# Fitting an antibody Fv to an ArsR/SmtB metalloregulator

How can a binder grip a surface where acidic and basic side chains sit close together, interspersed with aromatic rings and exposed backbone? Covering a charge strips away its water, so the binder must offer polar partners while still fitting the nonpolar patches. That is the problem posed by this target, a metalloregulator of the ArsR/SmtB transcription factor family.

Target sequence: MKTPPADFLKLLSDPTRLRCLLLMRSEGELCVCELTHALDEIQPKVSRHLATLREAGVVRDRRAGQWIFYRLNESLPAWAVDVLDAVAEGASDQEPYRADRDRLASMPDRPGAVCCA

Starting antibody Fv: VH: QVQLQQSGPRLVRPSQTLSLTCAISGDSISSPDYKWSWIRQSPSRGLEWLGRTDVYDPENNDYAVSVKSRITVNPDTSRNQFTLQLNSVTPEDTALYYCARTDLRIRGWAFHYWGQGTLVTVSS VL: QSALTQPASVSGSPGQSITISCTGTSSDVRNFYHITWYQQHPDKAPKVLLYYVNKRASGVSSRFSGSKSGNTASLTISGLQAEDQADYHCSSYALGGRLVFGGGTKLTVL

Computed backbone of the complex, before any changes:
């Protein structure tokens, strides 16, 4: 990854991007509709933030037909992964992060479902 | 009911390419719900995940670091199957090879369906 | 390399409870909830027992349960039976889309 540490931290400072990153960290790979459902947000907002993360090299996408799946970029340096791990530990019992996980866990038709098209 | 039926040679010579096929019945390889993997098992290394394909973006498959320079996994949607190619094999590639499916609708990355296994020996 | 560590063997008597541990030692497998447990009898493919730490696969007895604390997942088998004698493997999602397996644990029922 080519993002300097300060720029990386600035990416994480946005609540929508941080929530997406924490969910992808714990789940591995998620489609846009899973993320929008978990965050209880609209898809255009989430998609724009995912594009920002992709352009910065923090996440990568892959297409599966009409479906787009996102995951943390495997090229992330160890220090960036450690930062995410530390934030995840600090956030585990706090809102909105707990609610995000709960909504994702109860989501019908996941993953690869029609809503991800 | 879904079944994964494996085929391929049981003996391969060093430096050659190991090619195995996993044919799917009872479901479609093209479903966005599934990912398709190859796993091998040997007494010295145990179970070892090798790689996986998603039929929608096979050029961006995930492969294990230990084999990524030598491995290709290819879907064949017309025959409802996927293949493993492992180049430049050595005796260390001798193992029982399995294909397996992950169902993304089920949380986690578990392999709920496995092929029957193919024992491949690499020797002169 | 940094992988999932399991004890090589565990033994127990019929009716007892036993626990098999699976410990992640690298940052790319720690704190993930994608722990899967497989049971493997001789000459057969592995069969999922538990996935996502503690969810039982279809048809798996409630005698099998799972938990995770920090970087260690545990499989507990209560009411041990002779047919539980098998190899047990854990696996986890790893960063970069990879999957890793533990070294396996041979369970002997005495």
């Amino acid at each position: 990854m080519k993002t300097p540490p300060a720029d990386f931290l600035k990416l994480l400072s946005d609540p929508t991007r941080l929530r997406c990153l924490l969910l992808m960290r714990s789940e591995g790979e998620l489609c846009v509709c899973e993320l929008t459902h978990a965050l209880d947000e609209i898809q255009p907002k989430v998609s724009r933030h995912l594009a920002t993360l992709r352009e910065a090299g923090v996440v990568r996408d892959r297409r599966a037909g009409q479906w787009i799946f996102y995951r943390l970029n495997e090229s992330l340096p160890a220090w960036a992964v450690d930062v995410l791990d530390a934030v995840a530990e600090g956030a585990s019992d706090q809102e909105p992060y707990r609610a995000d996980r709960d909504r994702l866990a109860s989501m019908p038709d996941r993953p690869g479902a029609v809503c991800c098209a | 009911q879904v079944q994964l039926q494996q085929s391929g040679p049981r003996l391969v010579r060093p430096s050659q390419t190991l090619s195995l096929t996993c044919a799917i019945s009872g479901d479609s390889i093209s479903s966005p719900d599934y990912k398709w993997s190859w796993i091998r098992q040997s007494p010295s290394r145990g179970l070892e995940w090798l790689g996986r394909t998603d039929v929608y973006d096979p050029e961006n498959n995930d492969y294990a670091v230990s084999v990524k320079s030598r491995i290709t996994v290819n879907p064949d949607t017309s025959r409802n199957q996927f293949t493993l190619q492992l180049n430049s094999v050595t005796p260390e590639d001798t193992a029982l090879y399995y294909c397996a499916r992950t169902d993304l609708r089920i949380r986690g990355w578990a392999f709920h369906y496995w092929g029957q296994g193919t024992l491949v020996t690499v020797s002169s | 390399q940094s992988a999932l560590t399991q004890p090589a063997s565990v033994s127990g008597s019929p009716g007892q409870s036993i626990t098999i541990s699976c410990t992640g030692t690298s940052s790319d497998v720690r704190n993930f909830y994608h722990i899967t447990w497989y049971q493997q009898h001789p000459d057969k493919a592995p069969k999922v027992l538990l996935y996502y730490v503690n969810k039982r696969a279809s048809g798996v007895s409630s005698r099998f349960s799972g938990s995770k604390s920090g970087n260690t997942a545990s499989l507990t088998i209560s009411g041990l039976q002779a047919e539980d004698q098998a190899d047990y493997h854990c696996s986890s999602y790893a960063l970069g889309g990879r999957l890793v397996f533990g070294g396996g644990t041979k369970l002997t029922v005495l």

Numbering is sequential along each chain, with no antibody scheme applied. Binder residues are marked heavy or light. All structures and binding outcomes here are predictions, with no experimental measurements behind them.

## Heavy D33E, light F32V/H34T

The heavy D33E, light F32V/H34T mutant shows far better predicted binding than the start, which has no reliably modelled pose. Heavy Glu33 in CDR-H1 now rests against target Trp67. In CDR-L1, light Thr34 grazes target Ser26 and Glu27, while light Val32 makes no lasting contact. Glutamate's longer reach or the smaller light-chain residues may help, but their effects cannot be separated. This mutant becomes the working design.

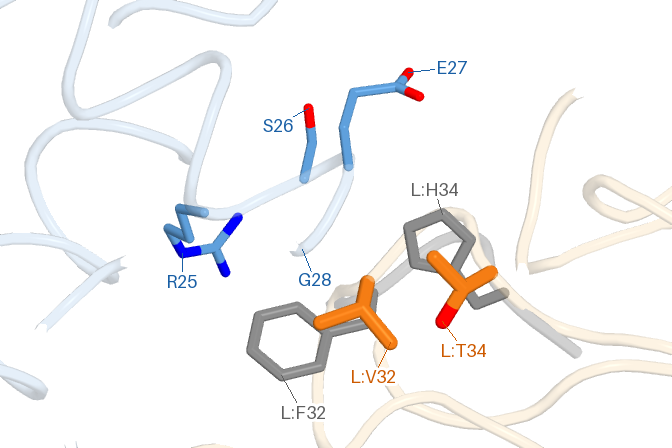
Light H34T and F32V beside target Arg25 through Gly28, with old side chains gray, new ones orange and target residues blue. Only one of the repeated predictions is pictured each time, with dashes for its possible hydrogen bonds; the description keeps to bonds found in a majority of the models.

## Heavy L104V

The heavy L104V mutant is predicted to bind less tightly than the working design. Leucine at this CDR-H3 position touches target Phe69 and Pro111, whereas valine keeps only Phe69. Heavy Arg105 and Trp109 also lose hydrogen bonds to the target backbone. In this background, the shorter side chain seems to unsettle the loop, despite new packing elsewhere. The swap is set aside.

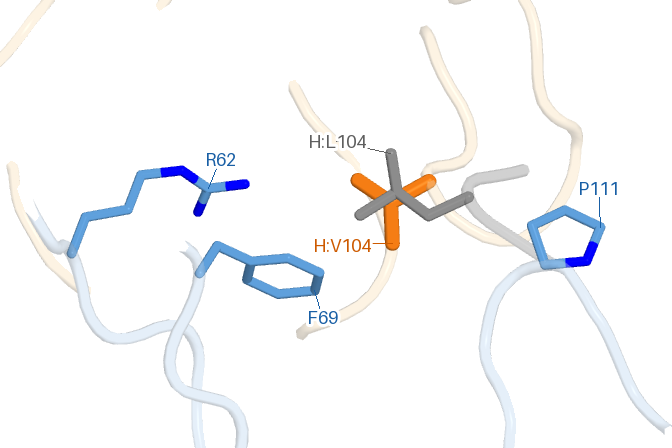
Heavy L104V with target Arg62, Phe69 and Pro111.

## Heavy R105Y/W109Y, light L95I

Heavy R105Y/W109Y with light L95I makes predicted binding much weaker, and no dependable pose remains. In the working design, heavy Arg105 pairs backbones with target Arg110 and lies against it and Pro111. Heavy Trp109 hydrogen-bonds to the backbone of target Glu27 and covers Gly28 and Glu29, while light Leu95 in CDR-L3 meets target Val81. Disturbing two CDR-H3 contact points is a plausible cause, though no swap is isolated. None is kept.

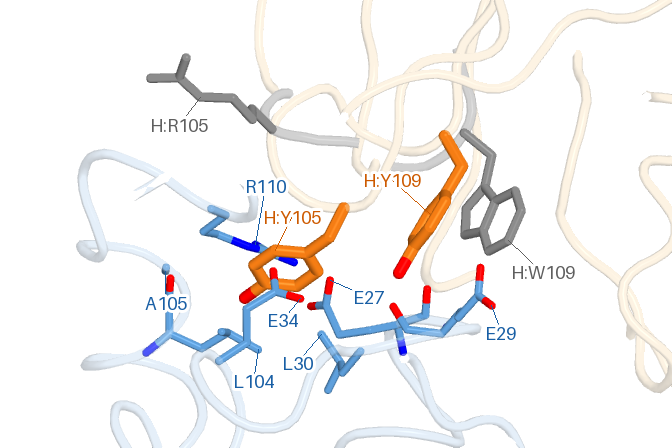
Heavy R105Y/W109Y laid onto the earlier pose, near target Glu27, Glu29, Glu34 and Arg110.

## Heavy N60T/L104W/R105D

The computed effect of heavy N60T/L104W/R105D on binding is a large reduction, with no trustworthy pose. Heavy Asn60 in CDR-H2 only brushes target Arg60 beforehand, so suspicion falls on CDR-H3. Tryptophan may crowd the space by target Phe69 and Pro111, and aspartate reverses the charge of the residue lying along target Arg110. The working design stays.

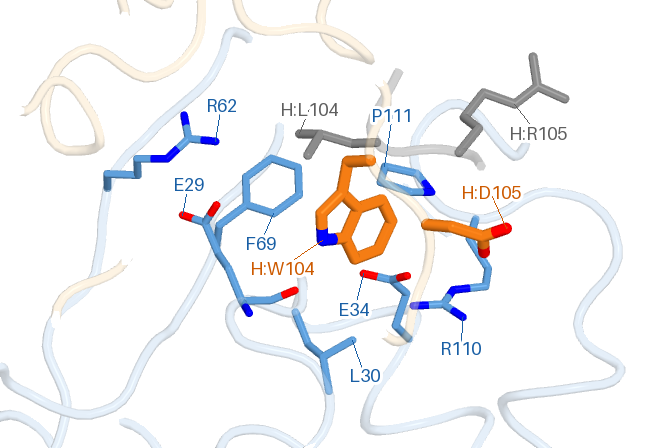
Heavy L104W/R105D laid onto the earlier pose, near target Glu34, Phe69, Arg110 and Pro111.

## Heavy Y56D

The heavy Y56D swap severely compromises predicted affinity, and the mutant cannot be placed with confidence. Heavy Tyr56 in CDR-H2 lies over target Ala64 and Gly65. Such small residues leave a flat patch that a ring can cover, and probably offer little to a short, water-loving carboxylate. Tyrosine stays.

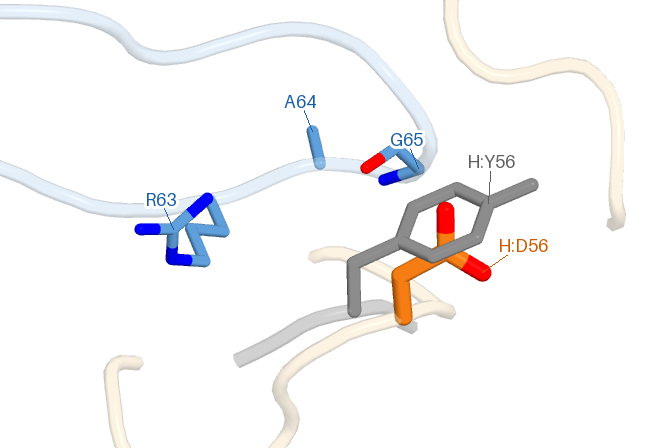
Heavy Y56D with target Arg63, Ala64 and Gly65.

## Heavy D54Y

The heavy D54Y mutant shows far poorer modelled binding and no settled pose. Heavy Asp54 in CDR-H2 forms a salt bridge with target Arg62, which neutral tyrosine cannot reproduce. With its present neighbours, the position apparently cannot absorb the lost charge or the added bulk. The swap is not adopted.

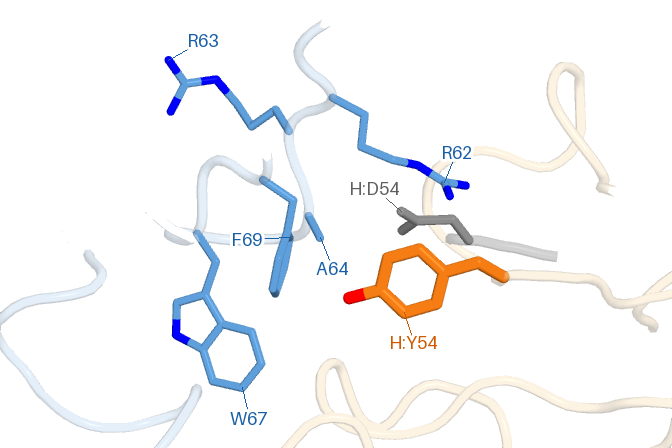
Heavy D54Y with target Arg62, Trp67 and Phe69.

## Light Y33N

The light Y33N mutant is expected to bind more tightly than the working design. Tyrosine at this CDR-L1 position leans on target Arg101. Asparagine instead hydrogen-bonds to target Glu27 and pairs its backbone with that of Ser26, suggesting that a compact polar residue lets the loop sit closer. Packing on target Arg62 and Met107 also grows, although light Arg30 loses its salt bridge to target Asp85. The swap is carried forward.

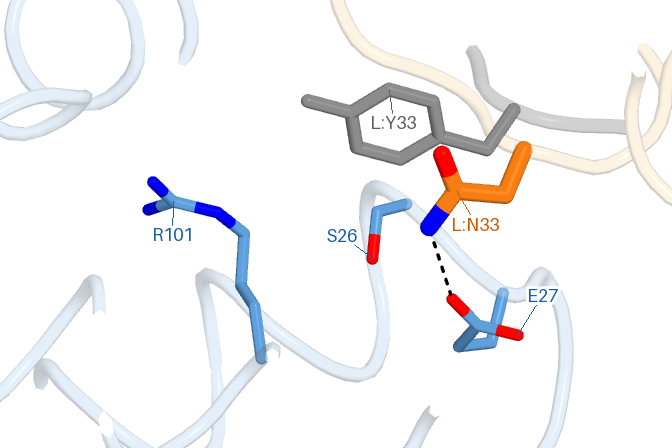
Light Y33N with target Ser26, Glu27 and Arg101.

## Heavy R107K

Heavy R107K makes little difference to predicted binding. The CDR-H3 arginine forms a salt bridge with target Glu34, bonds to the backbone of target Leu104 and touches Met107. Lysine trades these for packing on target Ala105 and a hydrogen bond to the Met107 backbone. The arginine's particular contacts therefore look replaceable. The working design is unchanged.

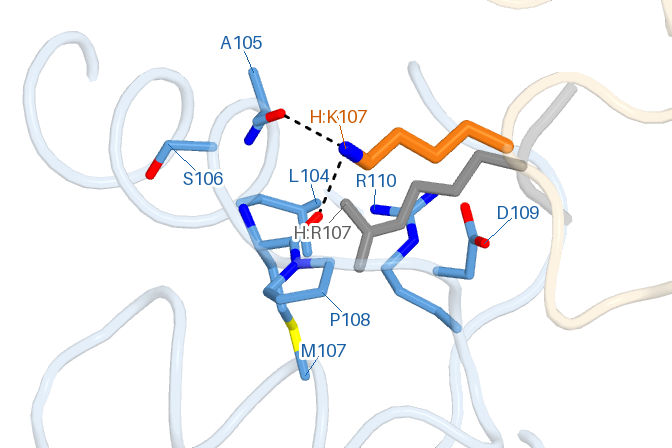
Heavy R107K beside target Leu104 through Arg110.

## Heavy L104N, light K55Y/Y93Q

Judged against the working design, heavy L104N with light K55Y/Y93Q reduces computed binding. Heavy Asn104 only skims target Phe69, where leucine packs. Light Gln93 in CDR-L3 loses tyrosine's hydrogen bond to target Arg71 and most of its contact with Gly28. Light Tyr55 in CDR-L2 gives up lysine's faint contact with target Ala105 and Asp109. Poorer coverage of target Phe69 and Gly28 is a likely cost, and all three swaps are dropped.

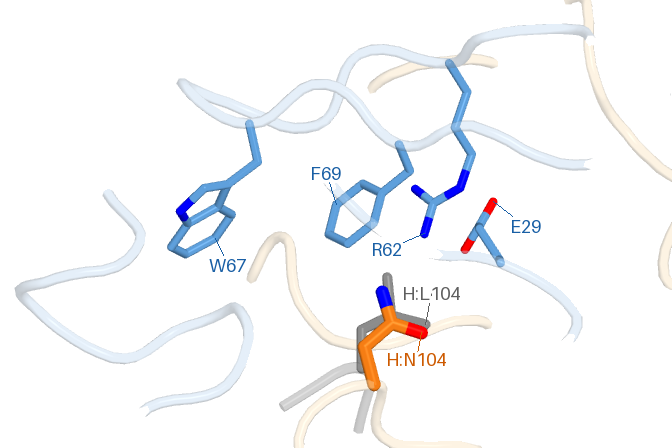
Heavy L104N with target Glu29, Arg62, Trp67 and Phe69.

## Heavy D54Y/L104V, light L95I

Heavy D54Y/L104V with light L95I boosts predicted affinity. Heavy Tyr54 gives up the salt bridge to target Arg62 but still lies against it, and hydrogen-bonds to Arg71. Heavy Val104 reaches target Trp67, Phe69 and Pro111, where leucine by now meets only Phe69. Light Ile95 adds target Arg25 to its contacts with Leu72 and Val81, and heavy Asp62 gains a salt bridge to target Arg60.

Both heavy swaps were unfavourable alone. They may complement each other, or depend on light Ile95 or the earlier light Y33N. All three join the working design.

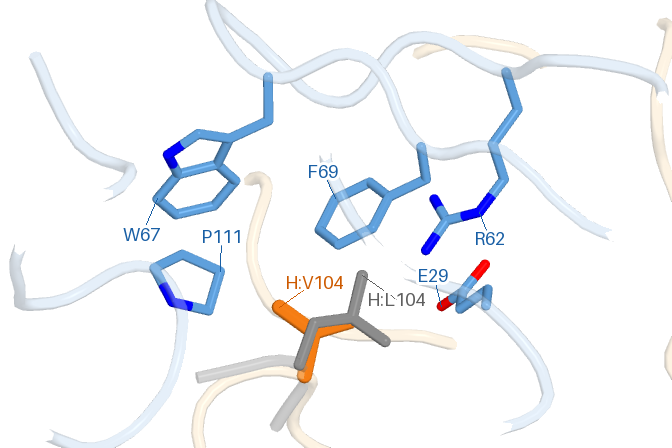
Heavy L104V with target Trp67, Phe69 and Pro111.

## Heavy R107P

The heavy R107P mutant shows better predicted binding. In the current pose, the arginine bonds to the backbone of target Leu104 but sits near the positive charge of target Arg110. Proline merely grazes Arg110, and light Asn31 gains contact with target Ala88. Relief of repulsion, or a stiffer CDR-H3, may outweigh the lost hydrogen bonding. Proline is kept.

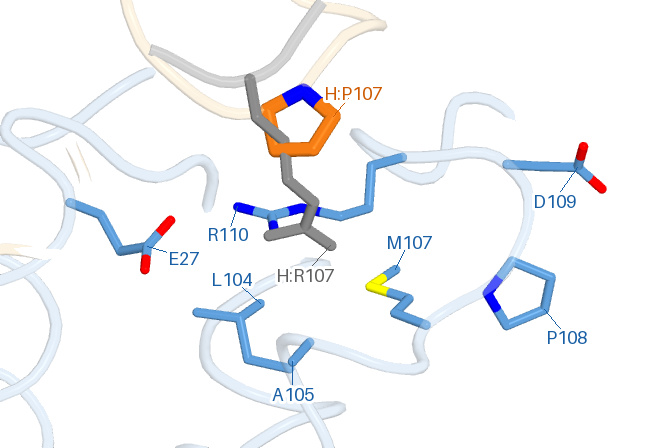
Heavy R107P with target Leu104, Met107 and Arg110.

## Heavy P32V/N60H, light S27Q

The heavy P32V/N60H, light S27Q mutant binds less tightly than the working design in the prediction. Heavy Val32 keeps proline's contacts with target Ala64 and Trp67, but both it and heavy Tyr56 lose target Gly65. Heavy His60 remains marginal. Light Gln27 exchanges one of serine's hydrogen bonds to target Arg25 for one to Asp82. Uncovering target Gly65 may contribute to the decline. None of the swaps is retained.

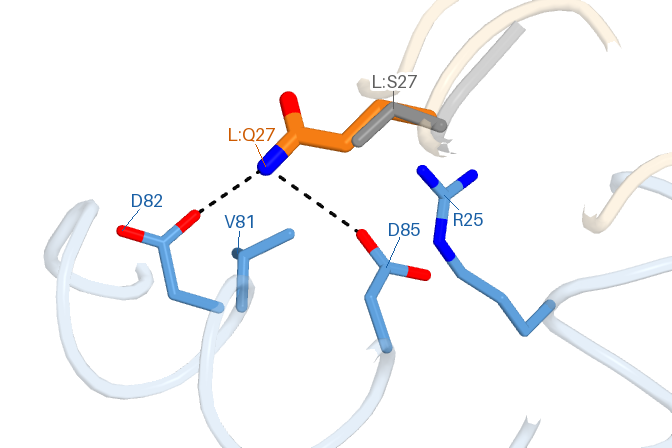
Light S27Q with target Arg25, Val81, Asp82 and Asp85.

## Heavy R105Q, light G97M/R98G

Heavy R105Q with light G97M/R98G makes modelled binding much weaker. Heavy Gln105 settles on target Pro111, which arginine only brushes. Light Met97 loses glycine's slight contact with target Arg71, and light position 98 has no steady partner either way. Heavy Pro32 slips off target Trp67, but these changes hardly explain so large a drop. The working design stands.

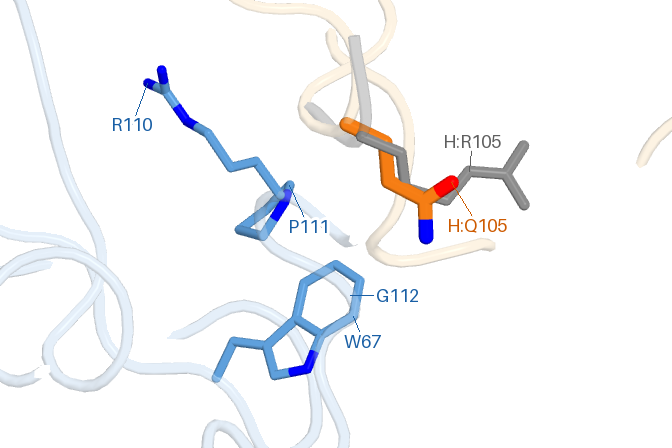
Heavy R105Q with target Trp67, Arg110 and Pro111.

## Heavy W109Y, light V32L/T34P

The predicted effect of heavy W109Y with light V32L/T34P is a large loss of binding. Heavy Tyr109 keeps the bond to the target Glu27 backbone and adds one to Glu29, but no longer covers Gly28. Light Leu32 stays peripheral, and light Pro34 touches target Glu27 as threonine does. Contacts with target Trp67, Pro111 and Arg25 thin out, suggesting a wider shift that new salt bridges from light Arg30 do not offset. The swaps are discarded.

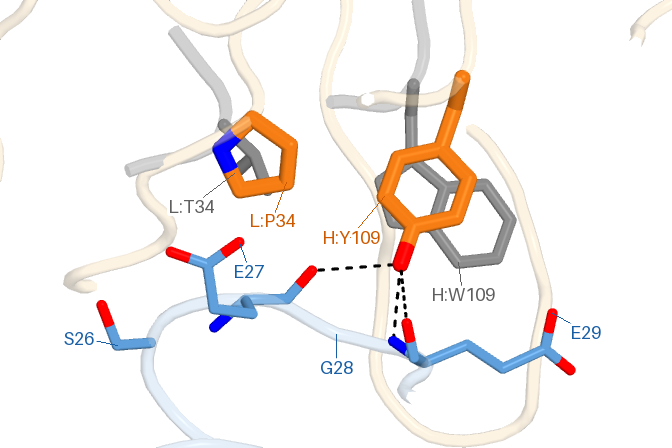
Heavy W109Y and light T34P beside target Ser26 through Glu29.

## Heavy W109L, light R30K/G96F

Heavy W109L with light R30K/G96F sharply compromises computed affinity. Heavy Leu109 loses tryptophan's hydrogen bond to target Glu27 and its packing on Gly28 and Glu29. Light Lys30 preserves the salt bridge to target Glu89. Light Phe96 gains broad contact with target Leu72, Asn73, Glu74 and Val81, yet heavy Asp62 and light Asn31 lose interactions. The missing indole, the bulkier CDR-L3 or both may be responsible. Nothing is carried forward.

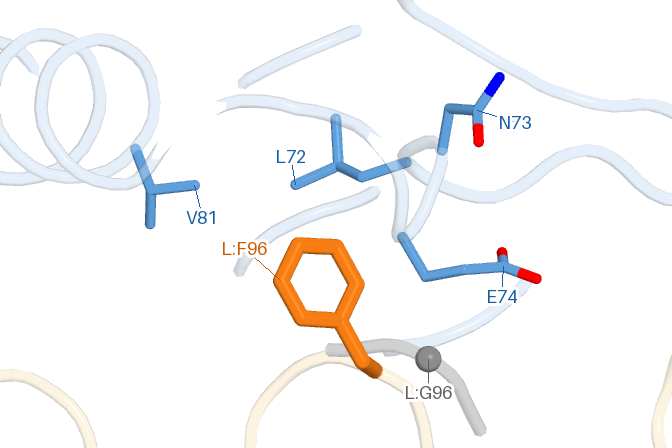
Light G96F with target Leu72, Asn73, Glu74 and Val81.

## Light R30G

The light R30G mutant shows essentially unchanged predicted binding. Light Arg30 lies against target Glu89 and forms a salt bridge with it, whereas glycine makes no stable contact. The pair may gain little over its interactions with water. The working design keeps arginine.

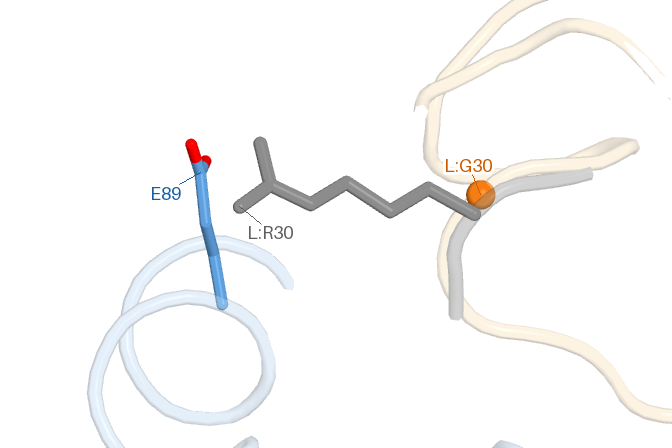
Light R30G with target Glu89.

## Heavy D33E/D54Y/L104V/R107P, light F32V/Y33N/H34T/L95I

The best design overall carries these swaps and first appears with heavy R107P. It is predicted to bind far better than the start, through a confidently modelled interface.

Final sequence: VH: QVQLQQSGPRLVRPSQTLSLTCAISGDSISSPEYKWSWIRQSPSRGLEWLGRTYVYDPENNDYAVSVKSRITVNPDTSRNQFTLQLNSVTPEDTALYYCARTDVRIPGWAFHYWGQGTLVTVSS VL: QSALTQPASVSGSPGQSITISCTGTSSDVRNVNTITWYQQHPDKAPKVLLYYVNKRASGVSSRFSGSKSGNTASLTISGLQAEDQADYHCSSYAIGGRLVFGGGTKLTVL

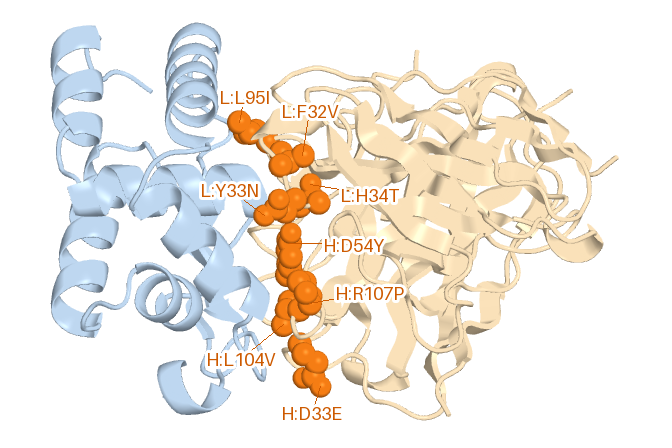
The whole final complex, with the target pale blue, the binder pale orange and side chains that differ from the start as orange spheres.

The predictions favor close packing over the target's Ala64, Gly65, Trp67 and Phe69. Heavy Pro32 and Glu33 supply it, together with an aromatic ring at heavy 56 and a modest aliphatic side chain at heavy 104. Nearby, heavy Tyr54 and Asp62 engage the target's basic cluster of Arg60, Arg62 and Arg71.

Along target Arg25 through Glu29, they favor hydrogen bonds combined with aromatic cover: small polar residues at light 27, 33 and 34, tyrosines at light 52 and 93, and tryptophan at heavy 109. Of these, only light Asn33 is supported by a single swap. Light Ile95 and Asn31 extend the interface onto the target helix bearing Val81, Asp85 and Ala88.

The predictions disfavor aspartate at heavy 56. Every mutant replacing heavy Arg105 or Trp109, or placing a bulky or polar residue at heavy 104, also fares worse, though always alongside other swaps. Salt bridges are an uncertain guide, since light Arg30 is dispensable and proline outdoes arginine at heavy 107. Heavy Tyr54 and Val104 are favored here only together, with light Asn33 and Ile95 present, so they are best carried as a set.